Designing a minibinder against a Flavobacteriales TIR domain-containing protein

A methionine lies at the heart of this binding site, on a helical stretch where hydrophobic side chains mix with arginines. The target is a TIR domain-containing protein from Flavobacteriales, possibly a single domain of it, and the binder is a 90-residue helical minibinder.

Target sequence: MTPFNSTPLIYIAYANASEAQSLMERIQDFSEPRLIDASDLSNSNFMQSIAQHQTCLLVVDEACAALKSLKSFGKEAAERHEFFRCLVIGDSNIEQWPQGTIQMNTHTLSTTIIDRLRNESNVLRMMSSRVRHVRRLQNR

Starting binder sequence: SARLERLVKLMESVDAPSEEVLESYKEIAMIAKIMVNNAIEDGNKKYAKSAMKYYKKILKLVEDAKEFVAEEAATGGAGREERRERYRRR

Predicted complex (target, then binder):
Amino acid sequence: MTPFNSTPLIYIAYANASEAQSLMERIQDFSEPRLIDASDLSNSNFMQSIAQHQTCLLVVDEACAALKSLKSFGKEAAERHEFFRCLVIGDSNIEQWPQGTIQMNTHTLSTTIIDRLRNESNVLRMMSSRVRHVRRLQNR
Amino acid sequence: SARLERLVKLMESVDAPSEEVLESYKEIAMIAKIMVNNAIEDGNKKYAKSAMKYYKKILKLVEDAKEFVAEEAATGGAGREERRERYRRR
């Protein structure tokens, strides 16, 4: 059950397809970005892919942040994966998202969003590596 | 703060840290510090406060592990079971 993929998985839940594609292209150098369809969340492969990656992020634009199905998905992912985190754009009620969700206002520049995703991907990767190392030593 | 809480629980589960485990603890503390700084920069006051609480606990766990390892080295292993019991009870 140890996830084998060390490349951060970043799900992009944006309503605007052009903006989603642009973000996808701009984060490929440090992640495995994937578009997520809020209409296809139940019984999908998304949770299985999260389990196969050491770290995972979900970035959500303001329009998609209103979707109940996506909030539920984020909470479930955070319960199942200890190195999962959300970044939500807009003024949505943060308590409806996993604890520690990063919230940015609607006017945040795309470069700032990308820098934050890069920083968080690095933090999650380092944390995952150290936790797994300690657990391996404990099992000897 | 769930991530930091899980780190604390992991560190607490070790009852006789080795030098290799101690080095991992020091790295975890550095990562935790980055996480606290990020939380402060994000402006999420509740999360930053919670993160700081767990970070302080991680620092204490590092210091306790340092003392254990130093005493182990100084005694050549003598009294290890008593030392382990004291460490576990902290």

All structures and binding changes here are computed, and none has been checked by experiment.

In the starting design, binder L7 on helix 1 and I31 and M35 on helix 2 gather around that methionine, target M127. Helix 2 runs along the site from target L137 to R116, while helix 3 reaches the target loop at G100. Each trial edits the best design so far, and its edits carry forward only if predicted binding improves.

1. What does E20R, a charge reversal early in binder helix 2, do? Prediction: Computed affinity decreases. Binder E20 hydrogen-bonds to target H133 and rests against L137. Arginine keeps the L137 contact but loses the hydrogen bond and brings a positive charge near target R140, which probably repels it.

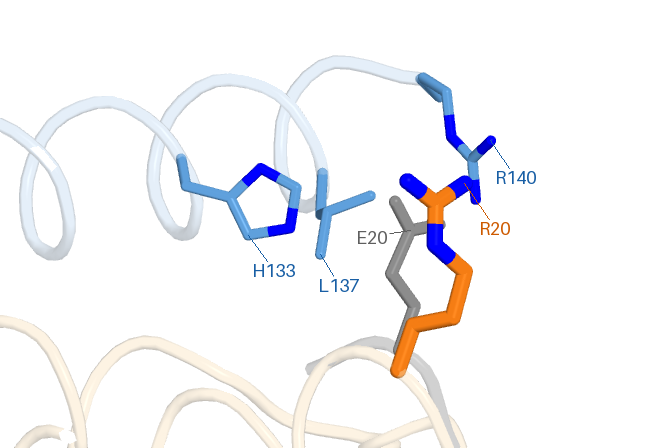
E20R is shown with the old side chain in gray, the new one in orange and target H133, L137 and R140 in blue. The close-ups each come from a single predicted structure, whose polar contacts are dashed; the text goes by what most predictions agree on, which may be fewer bonds.

2. How does I28E, in the middle of helix 2, fare? Prediction: It is expected to reduce affinity greatly. Binder I28 lies against target R130. Glutamate could in principle pair with that arginine, but the variant cannot be placed reliably on the target. The position may need a nonpolar partner for the arginine's hydrocarbon stem.

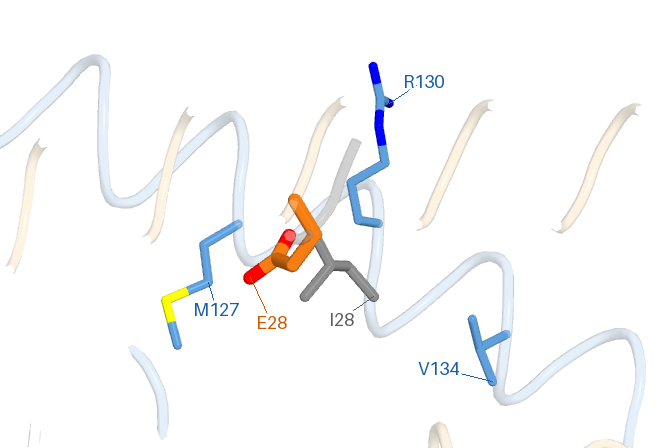
I28E is shown with target M127, R130 and V134.

3. What follows from R6Y/V21K, on helices 1 and 2? Prediction: Modelled binding is weaker. Binder R6 originally touches target E82, and binder V21 touches target L137. The new binding geometry is uncertain. Removing a positive charge beside a glutamate or adding one beside a leucine could each be costly.

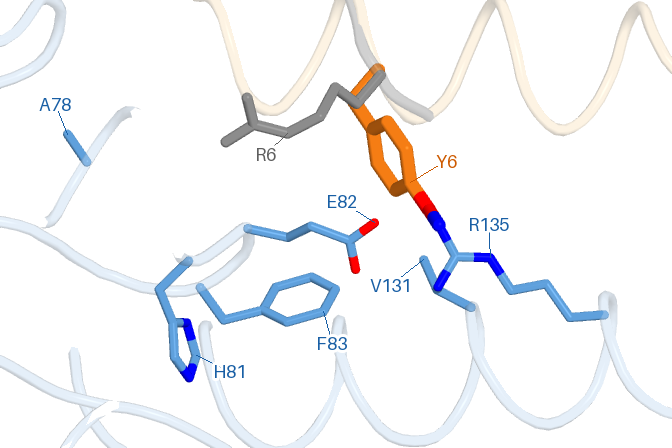
R6Y appears with target A78, H81, E82, F83, V131 and R135.

4. What happens with R3M/D42Y, which replaces two charged residues? Prediction: Computed affinity increases greatly, and this becomes the best design so far. On helix 1, binder R3 forms a salt bridge with target E120 but sits close to the positive R85. M3 drops both charge interactions, still meets target R85 and L124, and adds F83. At the end of helix 2, binder Y42 trades a salt bridge with target R116 for packing against I102, M104 and R116, a hydrogen bond to R116 and a backbone hydrogen bond with Q103. Both edits carry forward, though this trial cannot divide the credit.

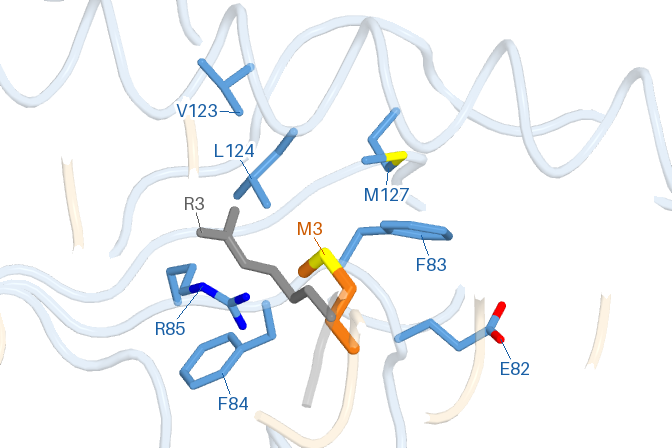
R3M is shown among target F83, R85, L124 and M127.

5. How do the larger aromatic side chains of L10W/V21F affect binding? Prediction: The pair is expected to reduce affinity. On helix 1, binder W10 keeps target V134 and R135, gives up V131 and hydrogen-bonds to Q138, while binder S13 loses its own bond to Q138. Binder F21 reaches beyond target L137 to V134 and Q138. The added bulk may disturb an existing fit.

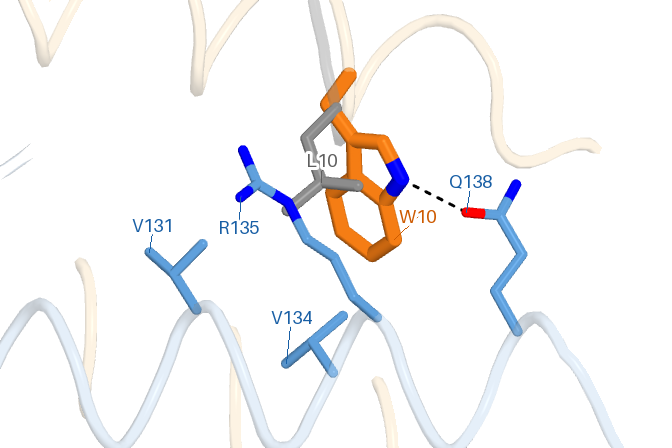
L10W is drawn beside target V131, V134, R135 and Q138.

6. What is the effect of V21L/Y47Q? Prediction: Modelled binding is much weaker. Binder L21 keeps target L137 and adds V134. On helix 3, binder Y47 lies against target G100, whereas Q47 finds no lasting partner. Binder L10, I28 and N38 also lose contacts. Losing the ring is a plausible cause, but the edits are not separated here.

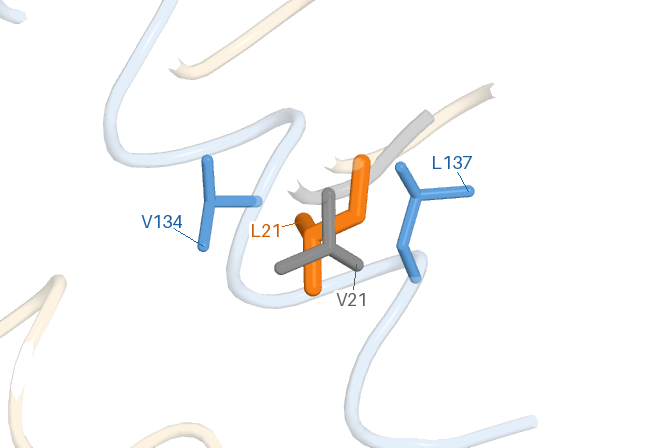
V21L is shown with target V134 and L137.

7. Does K26I, on helix 2, alter binding? Prediction: Computed affinity is about the same, so the edit is not kept. Neither lysine nor isoleucine makes lasting contact with the target here. Binder M3 loses its contact with target R85, at no evident cost.

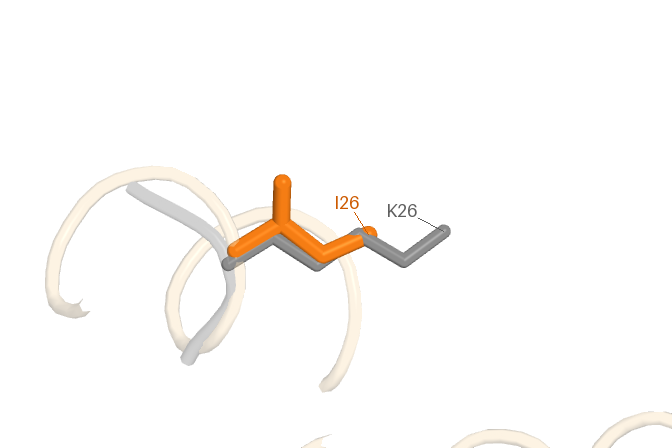
K26I is shown with no target residue near enough to draw.

8. What does a tryptophan do in E20W? Prediction: Expected affinity decreases sharply. In the best design so far, binder E20 hydrogen-bonds to target H133, touches L137 and forms a salt bridge with R140. The variant has no dependable bound arrangement. A bulky, neutral ring presumably cannot replace the glutamate's polar interactions.

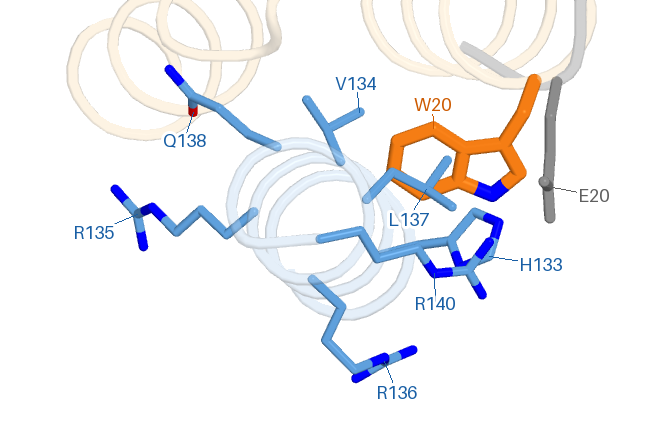
E20W, laid onto the earlier design's pose, is shown with target H133, L137, R140 and their neighbours.

9. How does E5K/D64E, on helices 1 and 3, compare? Prediction: Modelled binding is essentially unchanged, and neither edit is kept. One reverses a charge and the other lengthens an acidic side chain, but neither position engages the target steadily before or after, which likely explains the result.

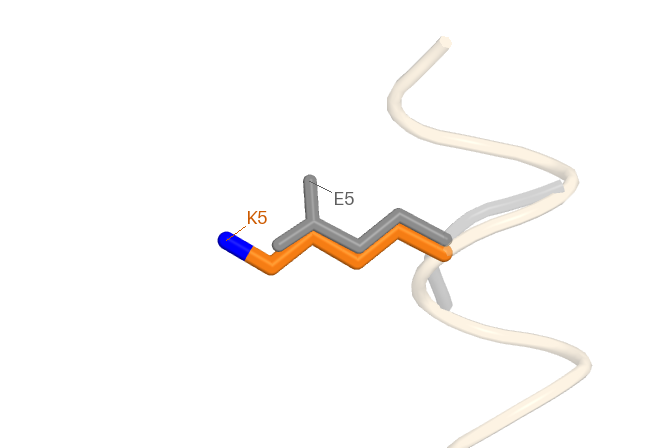
E5K appears with no target residue close enough to include.

10. What comes of Y42N/G43Q, where helix 2 turns into a loop? Prediction: Computed affinity decreases. Binder N42 only grazes the target surface around I102 and R116, giving up the tyrosine's packing and hydrogen bonds. Binder Q43 loses the glycine's faint contact with target T101. The smaller side chain at 42 or the loss of a flexible glycine could be responsible.

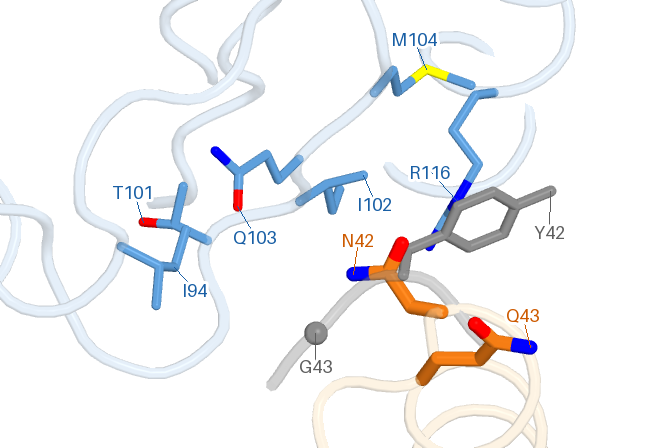
Y42N/G43Q is shown with target T101, I102, Q103, M104 and R116.

11. What if M3D places an acid on helix 1? Prediction: Modelled binding is weaker. Binder D3 forms a salt bridge with target R85 and touches M127, but loses methionine's packing against F83, R85 and L124. Contacts shift elsewhere too, with binder I28 leaving target M127. A charge pair seems a poor substitute for nonpolar packing here.

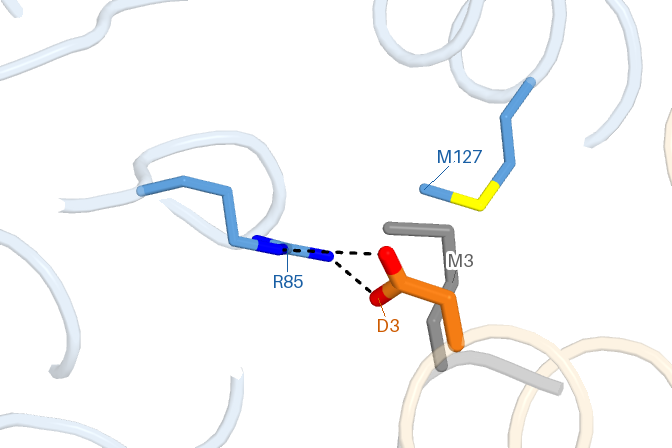
M3D is shown with target R85 and M127, with the old binder laid onto the new pose.

12. How does Y42I, from aromatic to branched, turn out? Prediction: It is expected to reduce affinity. Binder I42 retains only target I102 among the tyrosine's partners. Binder E41 gains a salt bridge with target R116, while binder N38 loses its hydrogen bond there. Hydrophobic character alone appears insufficient at position 42, perhaps because direct contact with the arginine matters.

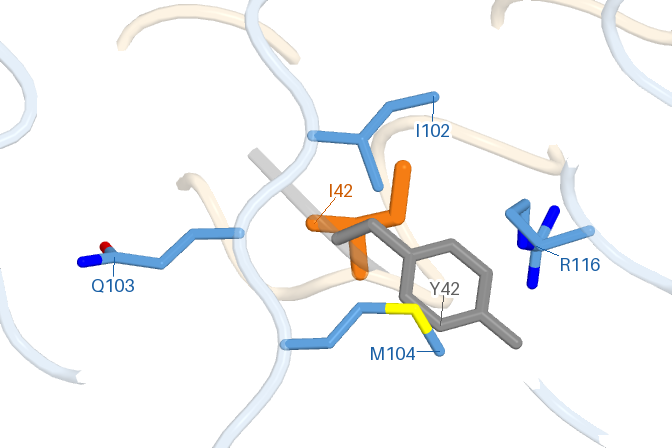
Y42I is drawn with target I102, Q103, M104 and R116.

13. What does M3Q, a polar side chain of similar length, do? Prediction: Computed affinity decreases. Binder Q3 hydrogen-bonds to target R85 and the backbone of E82 and F84, in place of methionine's packing against F83, R85 and L124. As with aspartate, new polar bonds apparently fail to repay the lost hydrophobic contact.

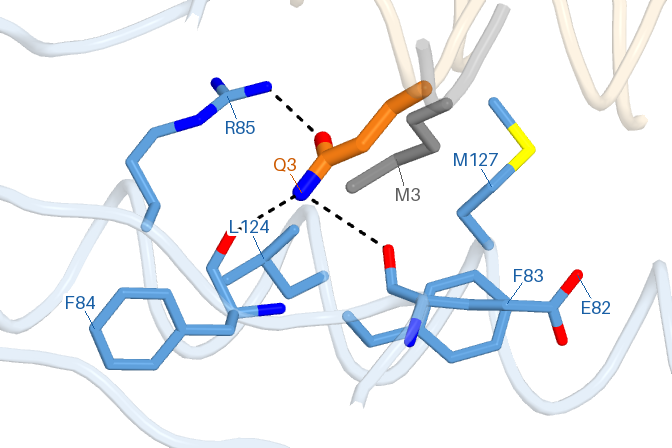
M3Q appears with target E82, F83, F84, R85 and L124.

14. What happens when Y42D restores the starting residue? Prediction: The edit is expected to enhance affinity, and this becomes the best design so far. Binder D42 exchanges the tyrosine's broad contacts for a salt bridge with target R116. Binder R6 also gains hydrogen bonds to the backbone of target A78 and E79, and binder Y47 reaches target Q99. Charge pairing seems to suit position 42 better than bulk. Only R3M now separates this design from the start, so the gain in trial 4 can be credited to it.

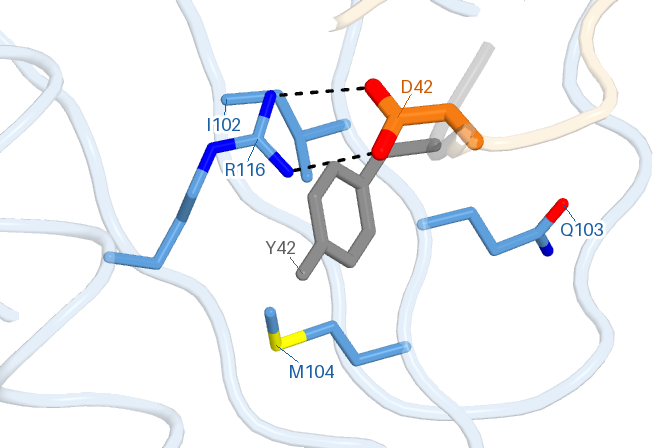
Y42D is shown beside target I102, Q103, M104 and R116.

15. How does E20F/S24T, on neighbouring turns of helix 2, fare? Prediction: Modelled binding is far weaker. Beforehand, binder E20 touches target L137 and pairs with R140, while binder S24 just brushes target R130, H133 and V134. The variant's placement is too uncertain to assign contacts. Loss of the glutamate fits trials 1 and 8, although S24T may contribute.

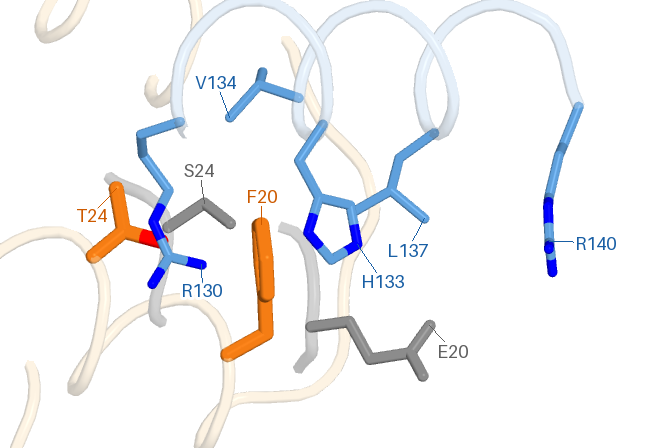
E20F/S24T is shown with target R130, H133, V134, L137 and R140.

16. What results from L7A/D42R? Prediction: Expected affinity decreases. Binder L7 rests on target M127, whereas the shorter A7 only skims V131. Binder R42 touches target I102 and forms a salt bridge with E120, but puts a like charge beside R116, the aspartate's former partner. Lost packing, repulsion or both may explain the outcome.

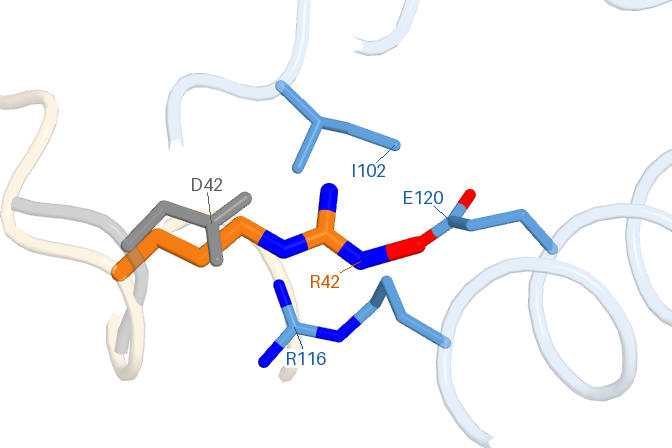
D42R is drawn with target I102, R116 and E120.

17. Does K46L, on helix 3, shift affinity? Prediction: Computed binding stays about level, and the edit is not carried forward. Binder K46 forms a salt bridge with target E95, which leucine scarcely reaches. That bridge seems to add little, as is common for charge pairs exposed to water.

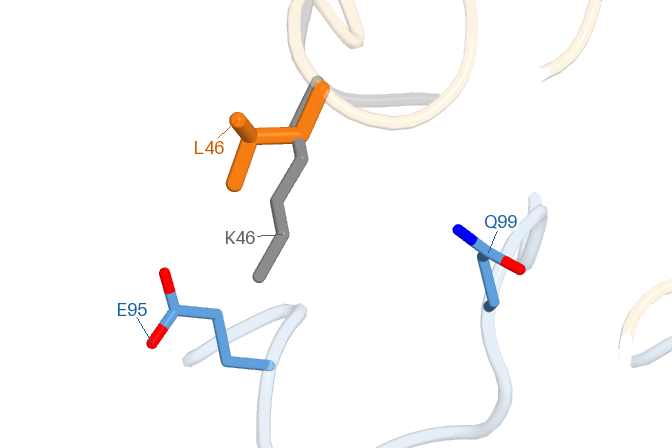
K46L appears with target E95 and Q99.

18. What does Y47Q do on its own? Prediction: Modelled binding is weaker. Binder Y47 lies against target Q99 and G100. Glutamine keeps G100 and hydrogen-bonds to the backbone of target T101, but loses Q99, and binder S1, R6 and L10 also lose contacts. A flat ring probably covers this loop better, consistent with trial 6.

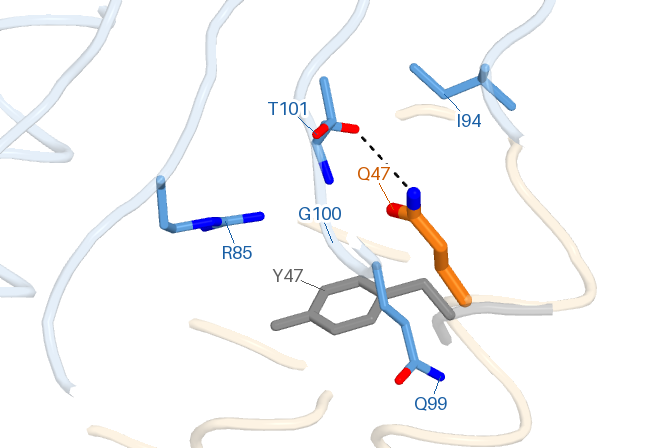
Y47Q is shown with target R85, I94, Q99, G100 and T101.

19. What is the outcome of A32P, within helix 2? Prediction: Computed affinity decreases greatly. Binder A32 lightly touches target M127, and proline makes no lasting contact. Binder I28 also loses target M127, while binder M3 gains it. These modest shifts hardly explain so large an effect. Proline lacks a backbone amide hydrogen and probably distorts the helix.

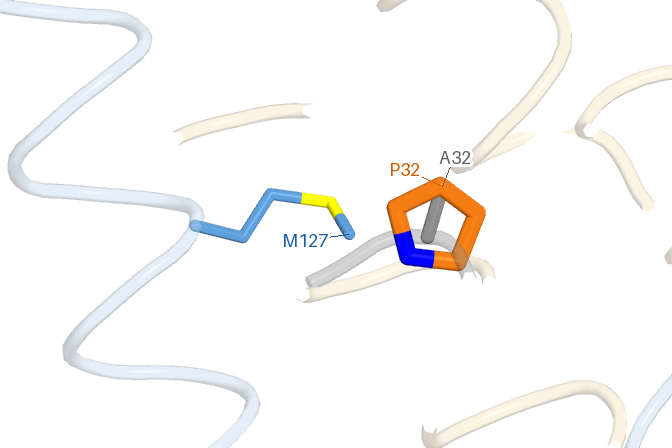
A32P is drawn beside target M127.

The best design overall is the one from trial 14, which differs from the start only by R3M. Its predicted binding is much stronger than the start's, and its interface is modelled with confidence.

Final binder sequence: SAMLERLVKLMESVDAPSEEVLESYKEIAMIAKIMVNNAIEDGNKKYAKSAMKYYKKILKLVEDAKEFVAEEAATGGAGREERRERYRRR

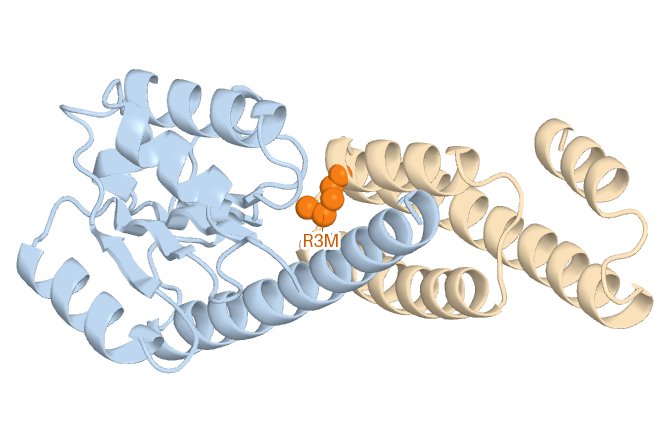
The whole final complex is shown with the target in pale blue, the binder in pale orange and the R3M side chain as orange spheres.

Against this target, the predictions favor a hydrophobic centre with acidic residues at both ends of binder helix 2. Binder position 3 does best with methionine against target F83, R85 and L124, ahead of arginine, aspartate or glutamine. Binder L7, I28 and I31 surround target M127, and binder L10, V21, Y25 and M35 extend the packing along the target helix, though of these only I28 is edited alone. Binder E20 pairs with target R140, and binder D42 with target R116. Binder position 47 favors tyrosine over glutamine against target Q99 and G100.

The predictions argue against positive or aromatic residues at binder position 20, an acid at 28, proline within helix 2, and enlarging 10 and 21 together. The edits at binder positions 5, 26, 46 and 64 make little predicted difference. Added contacts alone are a poor guide, since matching each side chain to the neighbouring target chemistry appears to matter more.